# Fitting a nanobody to a charged sheet and an exposed tryptophan

A surface rich in charged and hydroxyl-bearing side chains is already well served by water, so a binder must replace the hydrogen bonds it displaces and find something nonpolar to bury. The site on the DUF3592 domain-containing protein from Pseudomonas otitidis posed this problem: its largely polar strands lay beside a short helix bearing an arginine and a tryptophan.

Target sequence: MKLNTLLQVAIAGIVIYVGAKEALTLRSWTKATGTVTSVKYDRTARWADNEYTITIRLAYTVDGKTYTDISSRDVGGISLKSTLSLVQPGATVRIKYDPNEPWEAEVTDLGWSG

Starting nanobody (VHH): QVQLQESGGGLVQAGGSLRLSCAASGRTSRIYKMGWFRQAPGTEREFVAAITWKGGTTYYADSVKGRFTISIDKAKNTVYLQMNSLKPEDTAVYYCAAPVPTGGVDLSDYWGQGTQVTVSS

Numbering is sequential along each chain, with no antibody scheme. Every structure and effect described here was computed by modelling the interface, and none was measured.

In the starting model, the binder's Lys33, Phe37, Phe47, Ala50, Ala97 and Pro99 surrounded target Trp47, while CDR3 reached across the strands. The binder's Lys33, Lys54, Asp106 and Asp109 formed salt bridges with target Asp74, Glu106, Lys40 and Arg46, respectively. Each trial mutated the incumbent, meaning the best design up to that point.

## Trial 1: G103D and V105L

With G103D and V105L in CDR3, the variant scored far above the starting design and became the incumbent. Val105 had rested against target Val39, Lys40, Thr55, Ile56 and Arg57. The longer leucine kept most of this patch and added target Ser38 and Ile70, plausibly burying more nonpolar surface. Asp103 hydrogen-bonded through its backbone to target Arg57, where glycine had made no lasting contact. Either mutation could have supplied the gain.

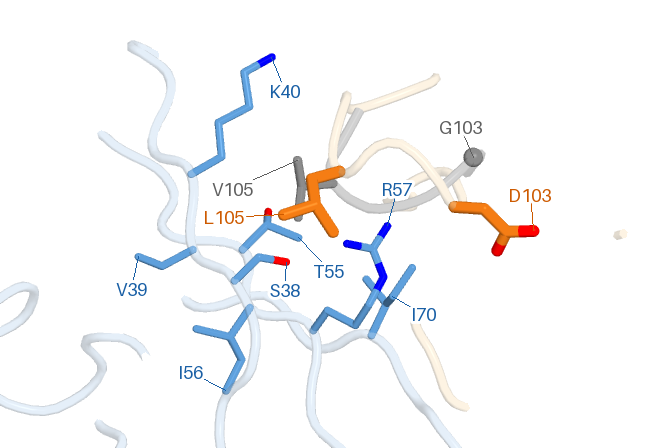
V105L and G103D near target Lys40, Thr55, Arg57 and Ile70, with the old binder laid onto the new pose, old side chains gray, new ones orange and target residues blue. In every panel, a dashed line is a polar contact in that particular model; a bond that most other predictions lack is treated as absent in the text.

## Trial 2: G35N and D109A

Pairing G35N in CDR1 with D109A in CDR3 gave a far poorer predicted binder. Alanine removed the salt bridge to target Arg46, a likely cost. Asn35 pressed against target Trp47, which glycine had only grazed, but the binder's Lys33 lost contact with that ring, suggesting crowding.

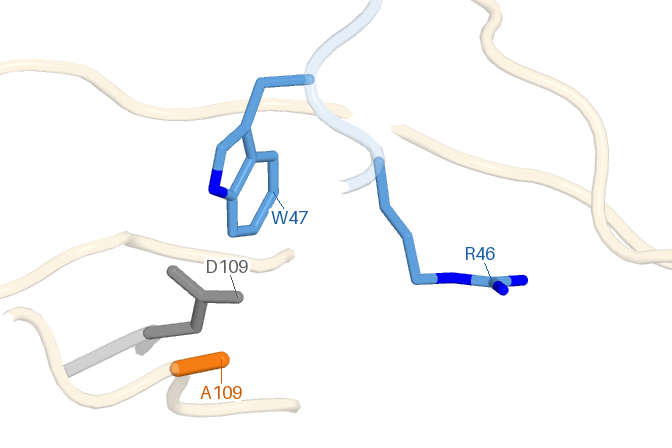
D109A beside target Arg46 and Trp47.

## Trial 3: T52I and L107P

T52I in CDR2 and L107P in CDR3 were together expected to hurt greatly. Leu107 had lain against target Thr53, whereas proline found no stable partner and may have distorted the loop. Ile52 turned a marginal contact with target Asp74 into a closer one, setting hydrocarbon against a carboxylate. New polar contacts elsewhere did not compensate.

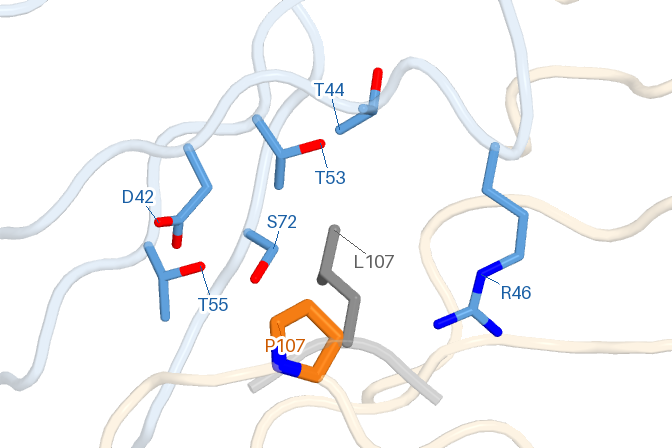
L107P with target Asp42, Thr44, Thr53 and Thr55.

## Trial 4: K33Y and P99F

The variant carrying K33Y in CDR1 and P99F in CDR3 scored far below the incumbent. Both original residues had touched target Trp47, and Lys33 had also paired with target Asp74. The variant could not be placed reliably, so its contacts were unknown. Lost charge pairing and excess bulk around the tryptophan were both plausible causes.

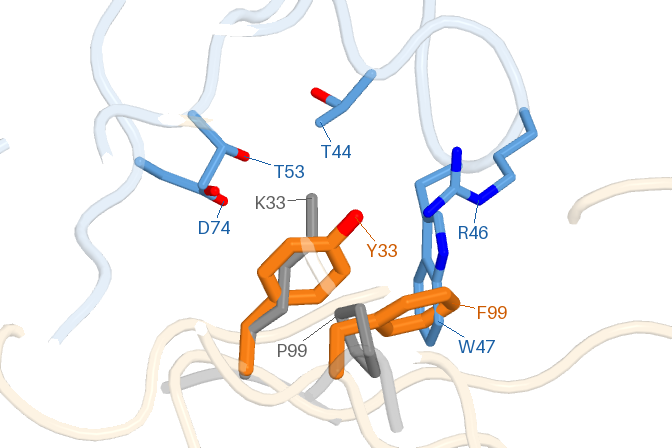
K33Y and P99F laid onto the earlier design's pose, near target Arg46, Trp47 and Asp74.

## Trial 5: T52R and T102W

T52R in CDR2 and T102W in CDR3 made a poorer predicted binder. Arg52 gained a salt bridge to target Glu51 and leaned on target Asp74, which threonine had hardly reached. Trp102, despite its size, only brushed target Ile70, as Thr102 had. These contacts did not explain the decline.

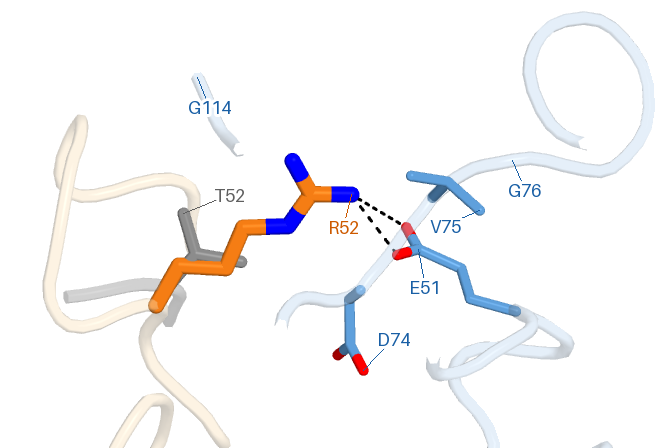
T52R near target Glu51 and Asp74.

## Trial 6: Y32K and A50S

Introducing Y32K in CDR1 and A50S in CDR2 was expected to hurt severely. Tyr32 had hydrogen-bonded to target Thr53 and lain against both it and target Ser72. Lysine made only glancing contacts, probably a poor substitute for a flat ring tipped with a hydroxyl. Ser50 met target Trp47 more closely than alanine had, but brought a polar group to an aromatic surface.

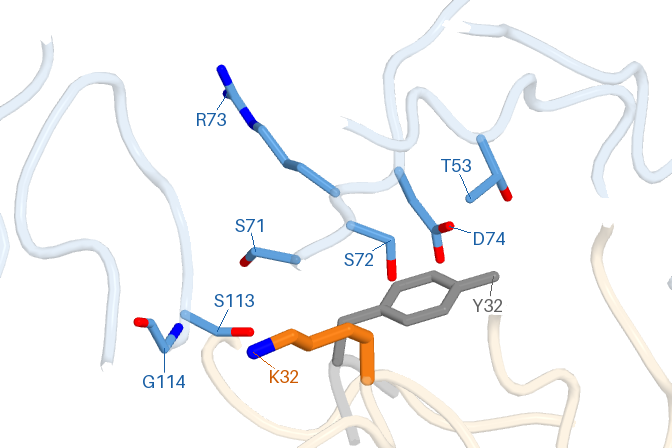
Y32K among target Thr53, Ser71, Ser72 and Gly114.

## Trial 7: G55D and P101N

G55D in CDR2 with P101N in CDR3 scored far below the incumbent. Binder position 55 stayed clear of the target. Asn101 kept proline's contact with target Ile70 and hydrogen-bonded to target Ser72, but left target Thr55, while the binder's Leu105 lost target Arg57. Proline's rigidity may have helped hold CDR3 against the sheet.

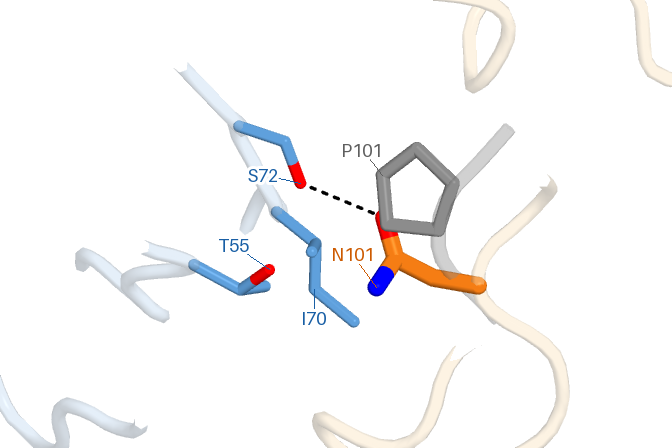
P101N with target Thr55, Ile70 and Ser72.

## Trial 8: R27H, G104D and L107E

R27H in CDR1, combined with G104D and L107E in CDR3, produced a much poorer predicted binder. His27 gained only a faint contact with target Glu104, and Asp104, like the glycine before it, skimmed target Arg57. Glu107 loosened leucine's contact with target Thr53, and the binder's Pro101 left target Thr55. Extra carboxylates in an already acidic loop may have unsettled it.

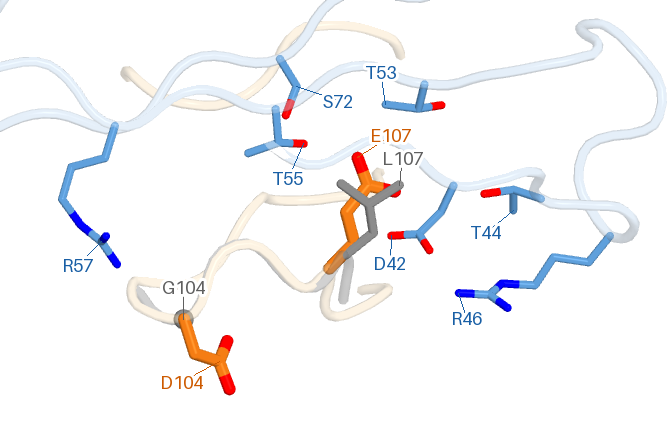
L107E and G104D near target Thr53, Thr55, Arg57 and Ser72.

## Trial 9: Y59R and D103N

With Y59R in CDR2 and D103N in CDR3, the variant scored about level with the incumbent, which was retained. Arg59 lay against target Asp49 in place of tyrosine's slight contact with target Asp74. Asn103 preserved the backbone hydrogen bond to target Arg57, suggesting that this bond needed no negative side chain.

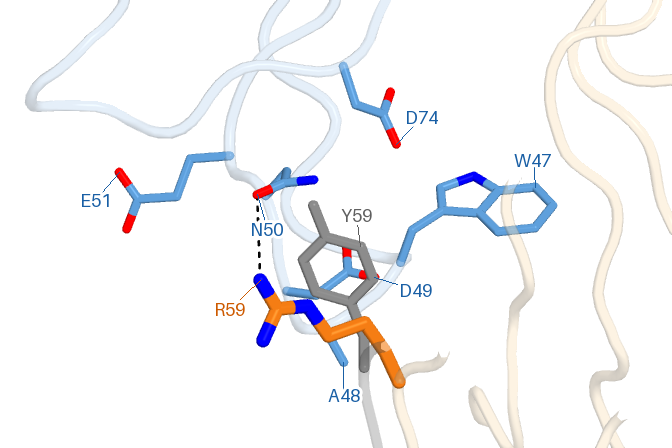
Y59R beside target Ala48, Asp49, Glu51 and Asp74.

## Trial 10: L105P and D106T

The adjacent CDR3 mutations L105P and D106T were expected to hurt greatly. Pro105 abandoned leucine's entire patch on the strands, and Thr106 lost the salt bridge to target Lys40. The binder's Pro101 and Leu107 also shed contacts. Proline restricts the backbone and lacks an amide hydrogen, so it may have peeled this stretch away.

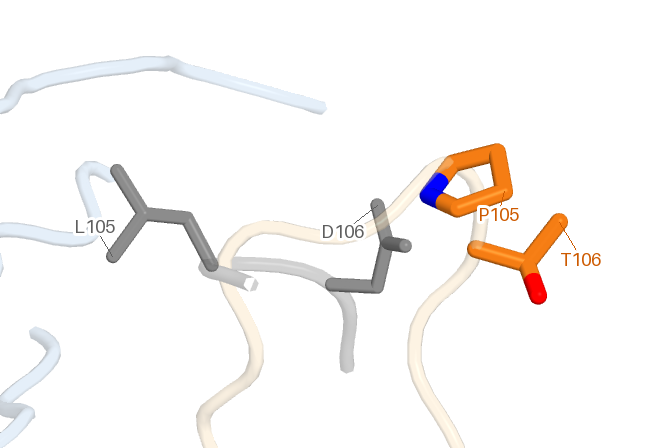
L105P and D106T, with the old binder laid onto the new pose and no target residue near enough to draw.

## Trial 11: R30S, P99L and D106N

R30S in CDR1, with P99L and D106N in CDR3, gave a better predicted binder that became the incumbent. Ser30 gave up arginine's contact with target Ile70, and Asn106 replaced the salt bridge to target Lys40 with a hydrogen bond. Leu99 stayed against target Trp47, perhaps adapting to the ring better than proline.

Elsewhere, the binder's Tyr32 shifted its hydrogen bonding from target Thr53 to target Asp74, which also gained a bond from the binder's Tyr59. No single mutation could be credited.

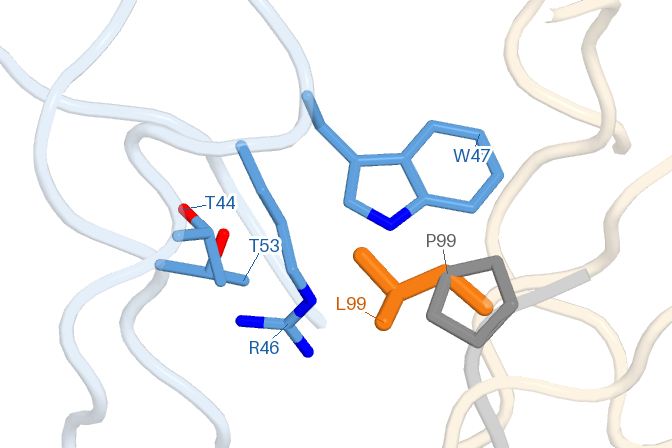
P99L near target Thr44, Arg46, Trp47 and Thr53, with the old binder laid onto the new pose.

## Trial 12: G35A and L105I

G35A in CDR1 and L105I in CDR3 together scored below the new incumbent. Ala35 made fuller contact with target Trp47 than glycine, but the binder's Ala50 lost touch with the ring. Ile105 kept most of leucine's patch yet missed target Ile70, and the binder's Asp103 lost its backbone bond to target Arg57. Branching next to the backbone may have suited position 105 less well.

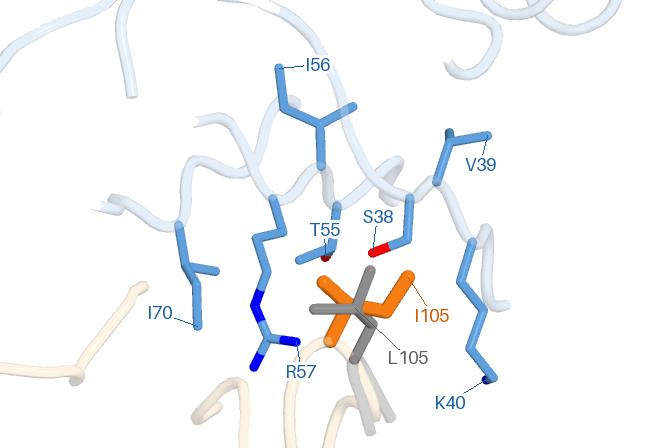
L105I with target Ser38, Lys40, Thr55, Arg57 and Ile70.

## Trial 13: P101K and L105V

Combining P101K with the reversion L105V, both in CDR3, yielded a poorer predicted binder. Lys101 stayed against target Ile70 and added hydrogen bonds to the backbones of that residue and target Gly114. Val105 lost target Val39 and Ile70, and the binder's Asp103 again lost its backbone bond. The resemblance to isoleucine supported a preference for leucine's shape.

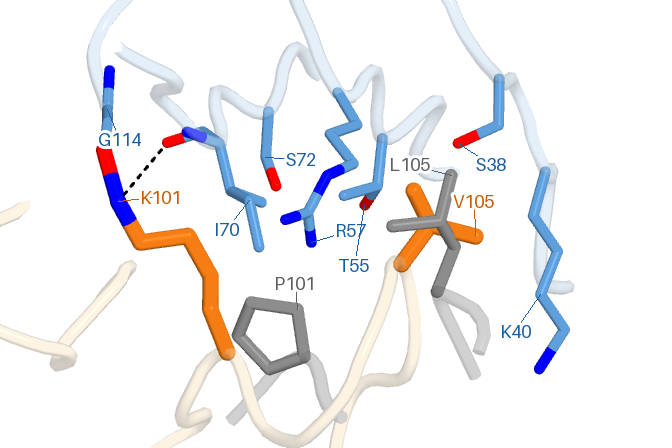
L105V and P101K near target Lys40, Arg57, Ile70 and Gly114.

## Trial 14: L99M, L107R and D109E

The CDR3 mutations L99M, L107R and D109E were jointly expected to hurt severely. Met99 retained target Trp47 and added target Thr44, while Glu109 kept aspartate's bonds to target Arg46 and Trp47. Arg107 left target Thr53 to hydrogen-bond with the backbone of target Arg43, and the binder's Phe37 lost target Arg46. Losing the nonpolar contact at 107 was a plausible cause, though not an isolated one.

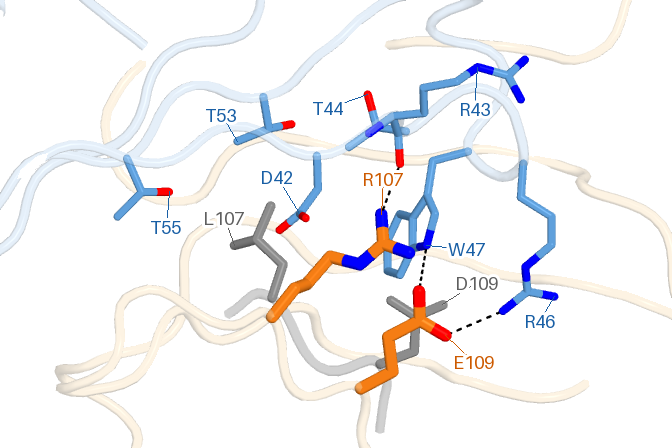
L107R and D109E among target Arg43, Arg46, Trp47 and Thr53.

## Trial 15: P101N, D103G and D109E

A variant with P101N, D103G and D109E, all in CDR3, scored below the incumbent. Asn101 again added a hydrogen bond to target Ser72, and Glu109 maintained the bonds to target Arg46 and Trp47. However, Gly103 lost the backbone bond to target Arg57, and the binder's Leu105 slipped off target Ile70. Removing a proline and adding a glycine may have left the loop too flexible.

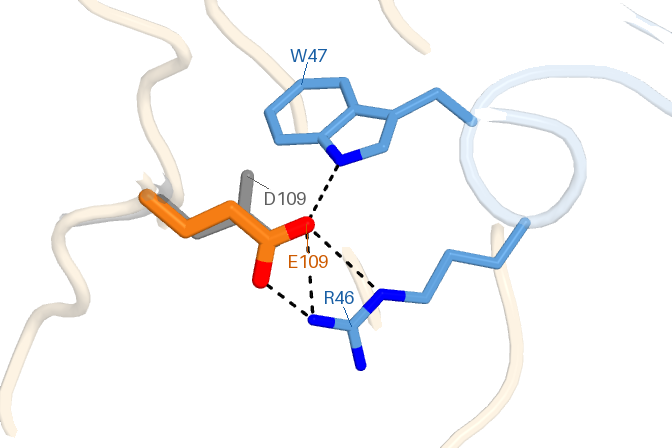
D109E beside target Arg46 and Trp47.

## Trial 16: K33G, L99W and G104D

K33G in CDR1, with L99W and G104D in CDR3, made a far poorer predicted binder. Modelling found no trustworthy arrangement from which to read new contacts. Previously, Lys33 had paired with target Asp74 and joined Leu99 against target Trp47, while Gly104 had grazed target Lys40. As in trial 4, loss of the lysine coincided with an aromatic residue at 99, leaving their effects entangled.

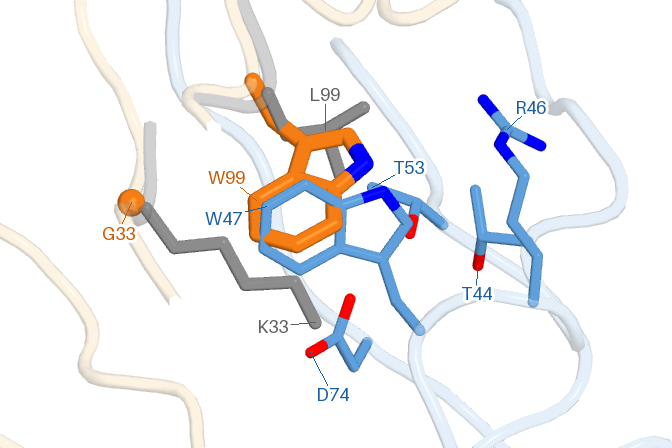
L99W and K33G laid onto the earlier design's pose, near target Arg46, Trp47 and Asp74.

## Trial 17: D103E and L105G

D103E and L105G in CDR3 together scored far below the incumbent. Glu103 kept the backbone bond to target Arg57 and added a salt bridge to it. Gly105, having no side chain, only skimmed the strands that leucine had covered. The new ion pair apparently could not repay the loss of buried nonpolar surface.

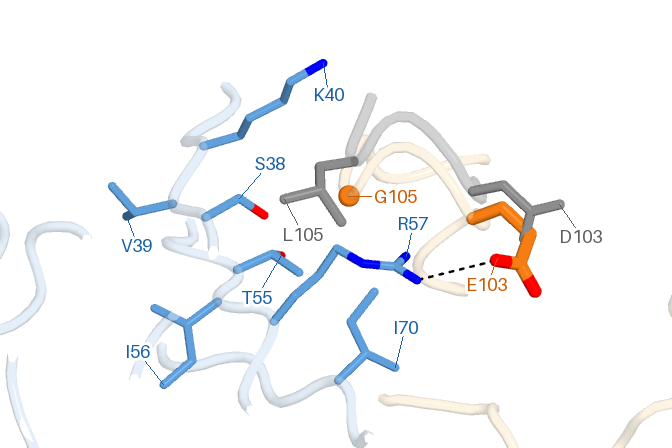
L105G and D103E with target Lys40, Thr55, Arg57 and Ile70.

## Trial 18: G55S and S108Y

G55S in CDR2 and S108Y in CDR3 were together expected to help, and both were carried forward. Ser55 lightly touched target Ser113 and Gly114, where glycine had made no lasting contact. Neither serine nor tyrosine at 108 engaged the target. The binder's Gly104 gained a backbone hydrogen bond to target Lys40, hinting at an indirect effect, but the mutated residues' own contacts explained little.

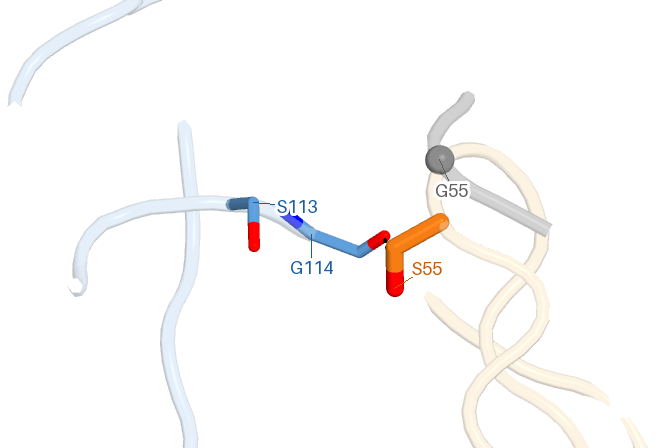
G55S near target Ser113 and Gly114.

## What the target wants from a binder

The best design emerged from trial 18 and carried R30S, G55S, P99L, G103D, V105L, D106N and S108Y. It was a far better predicted binder than the start, with a confidently modelled interface.

Final sequence: QVQLQESGGGLVQAGGSLRLSCAASGRTSSIYKMGWFRQAPGTEREFVAAITWKSGTTYYADSVKGRFTISIDKAKNTVYLQMNSLKPEDTAVYYCAALVPTDGLNLYDYWGQGTQVTVSS

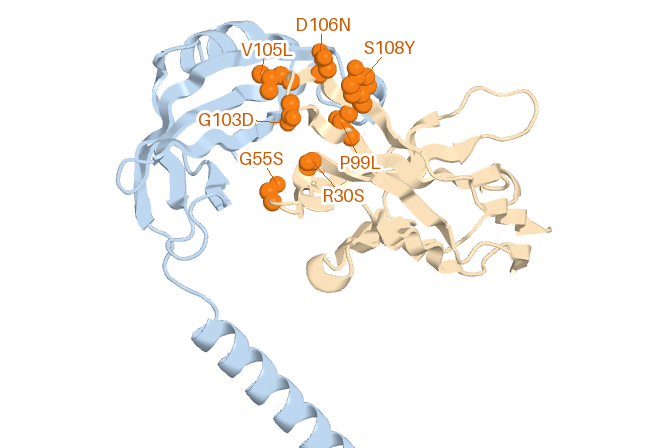
The whole final complex, with the target pale blue, the binder pale orange and side chains that differ from the start as orange spheres.

Because every trial combined mutations, the preferences at single positions remained inferences. Around target Trp47, the predictions favored an enclosure formed by the binder's framework Phe37 and Phe47, small Ala50 and Ala97, and aliphatic Leu99, with glycine left at 35. Polar partners bordered it: the binder's Asp109 bonded to target Arg46 and Trp47, while its positive Lys33 and aromatic Tyr32 and Tyr59 converged on target Asp74.

On the strands, the predictions favored leucine at binder position 105, spanning the patch from target Ser38 to Ile70, flanked by Pro101 on target Ile70 and Leu107 on target Thr53. The backbone at binder positions 103 and 104 supplied hydrogen bonds to target Arg57 and Lys40, with aspartate or asparagine apparently acceptable at 103.

The predictions disfavored designs that put proline, glycine or a beta-branched residue at 105, proline or a charge at 107, or an aromatic residue at 99 while removing Lys33. Designs that replaced the binder's Tyr32, Pro101 or Asp109 also fared worse. An added salt bridge or hydrogen bond generally brought no predicted gain when the close fit of CDR3 to the sheet was given up.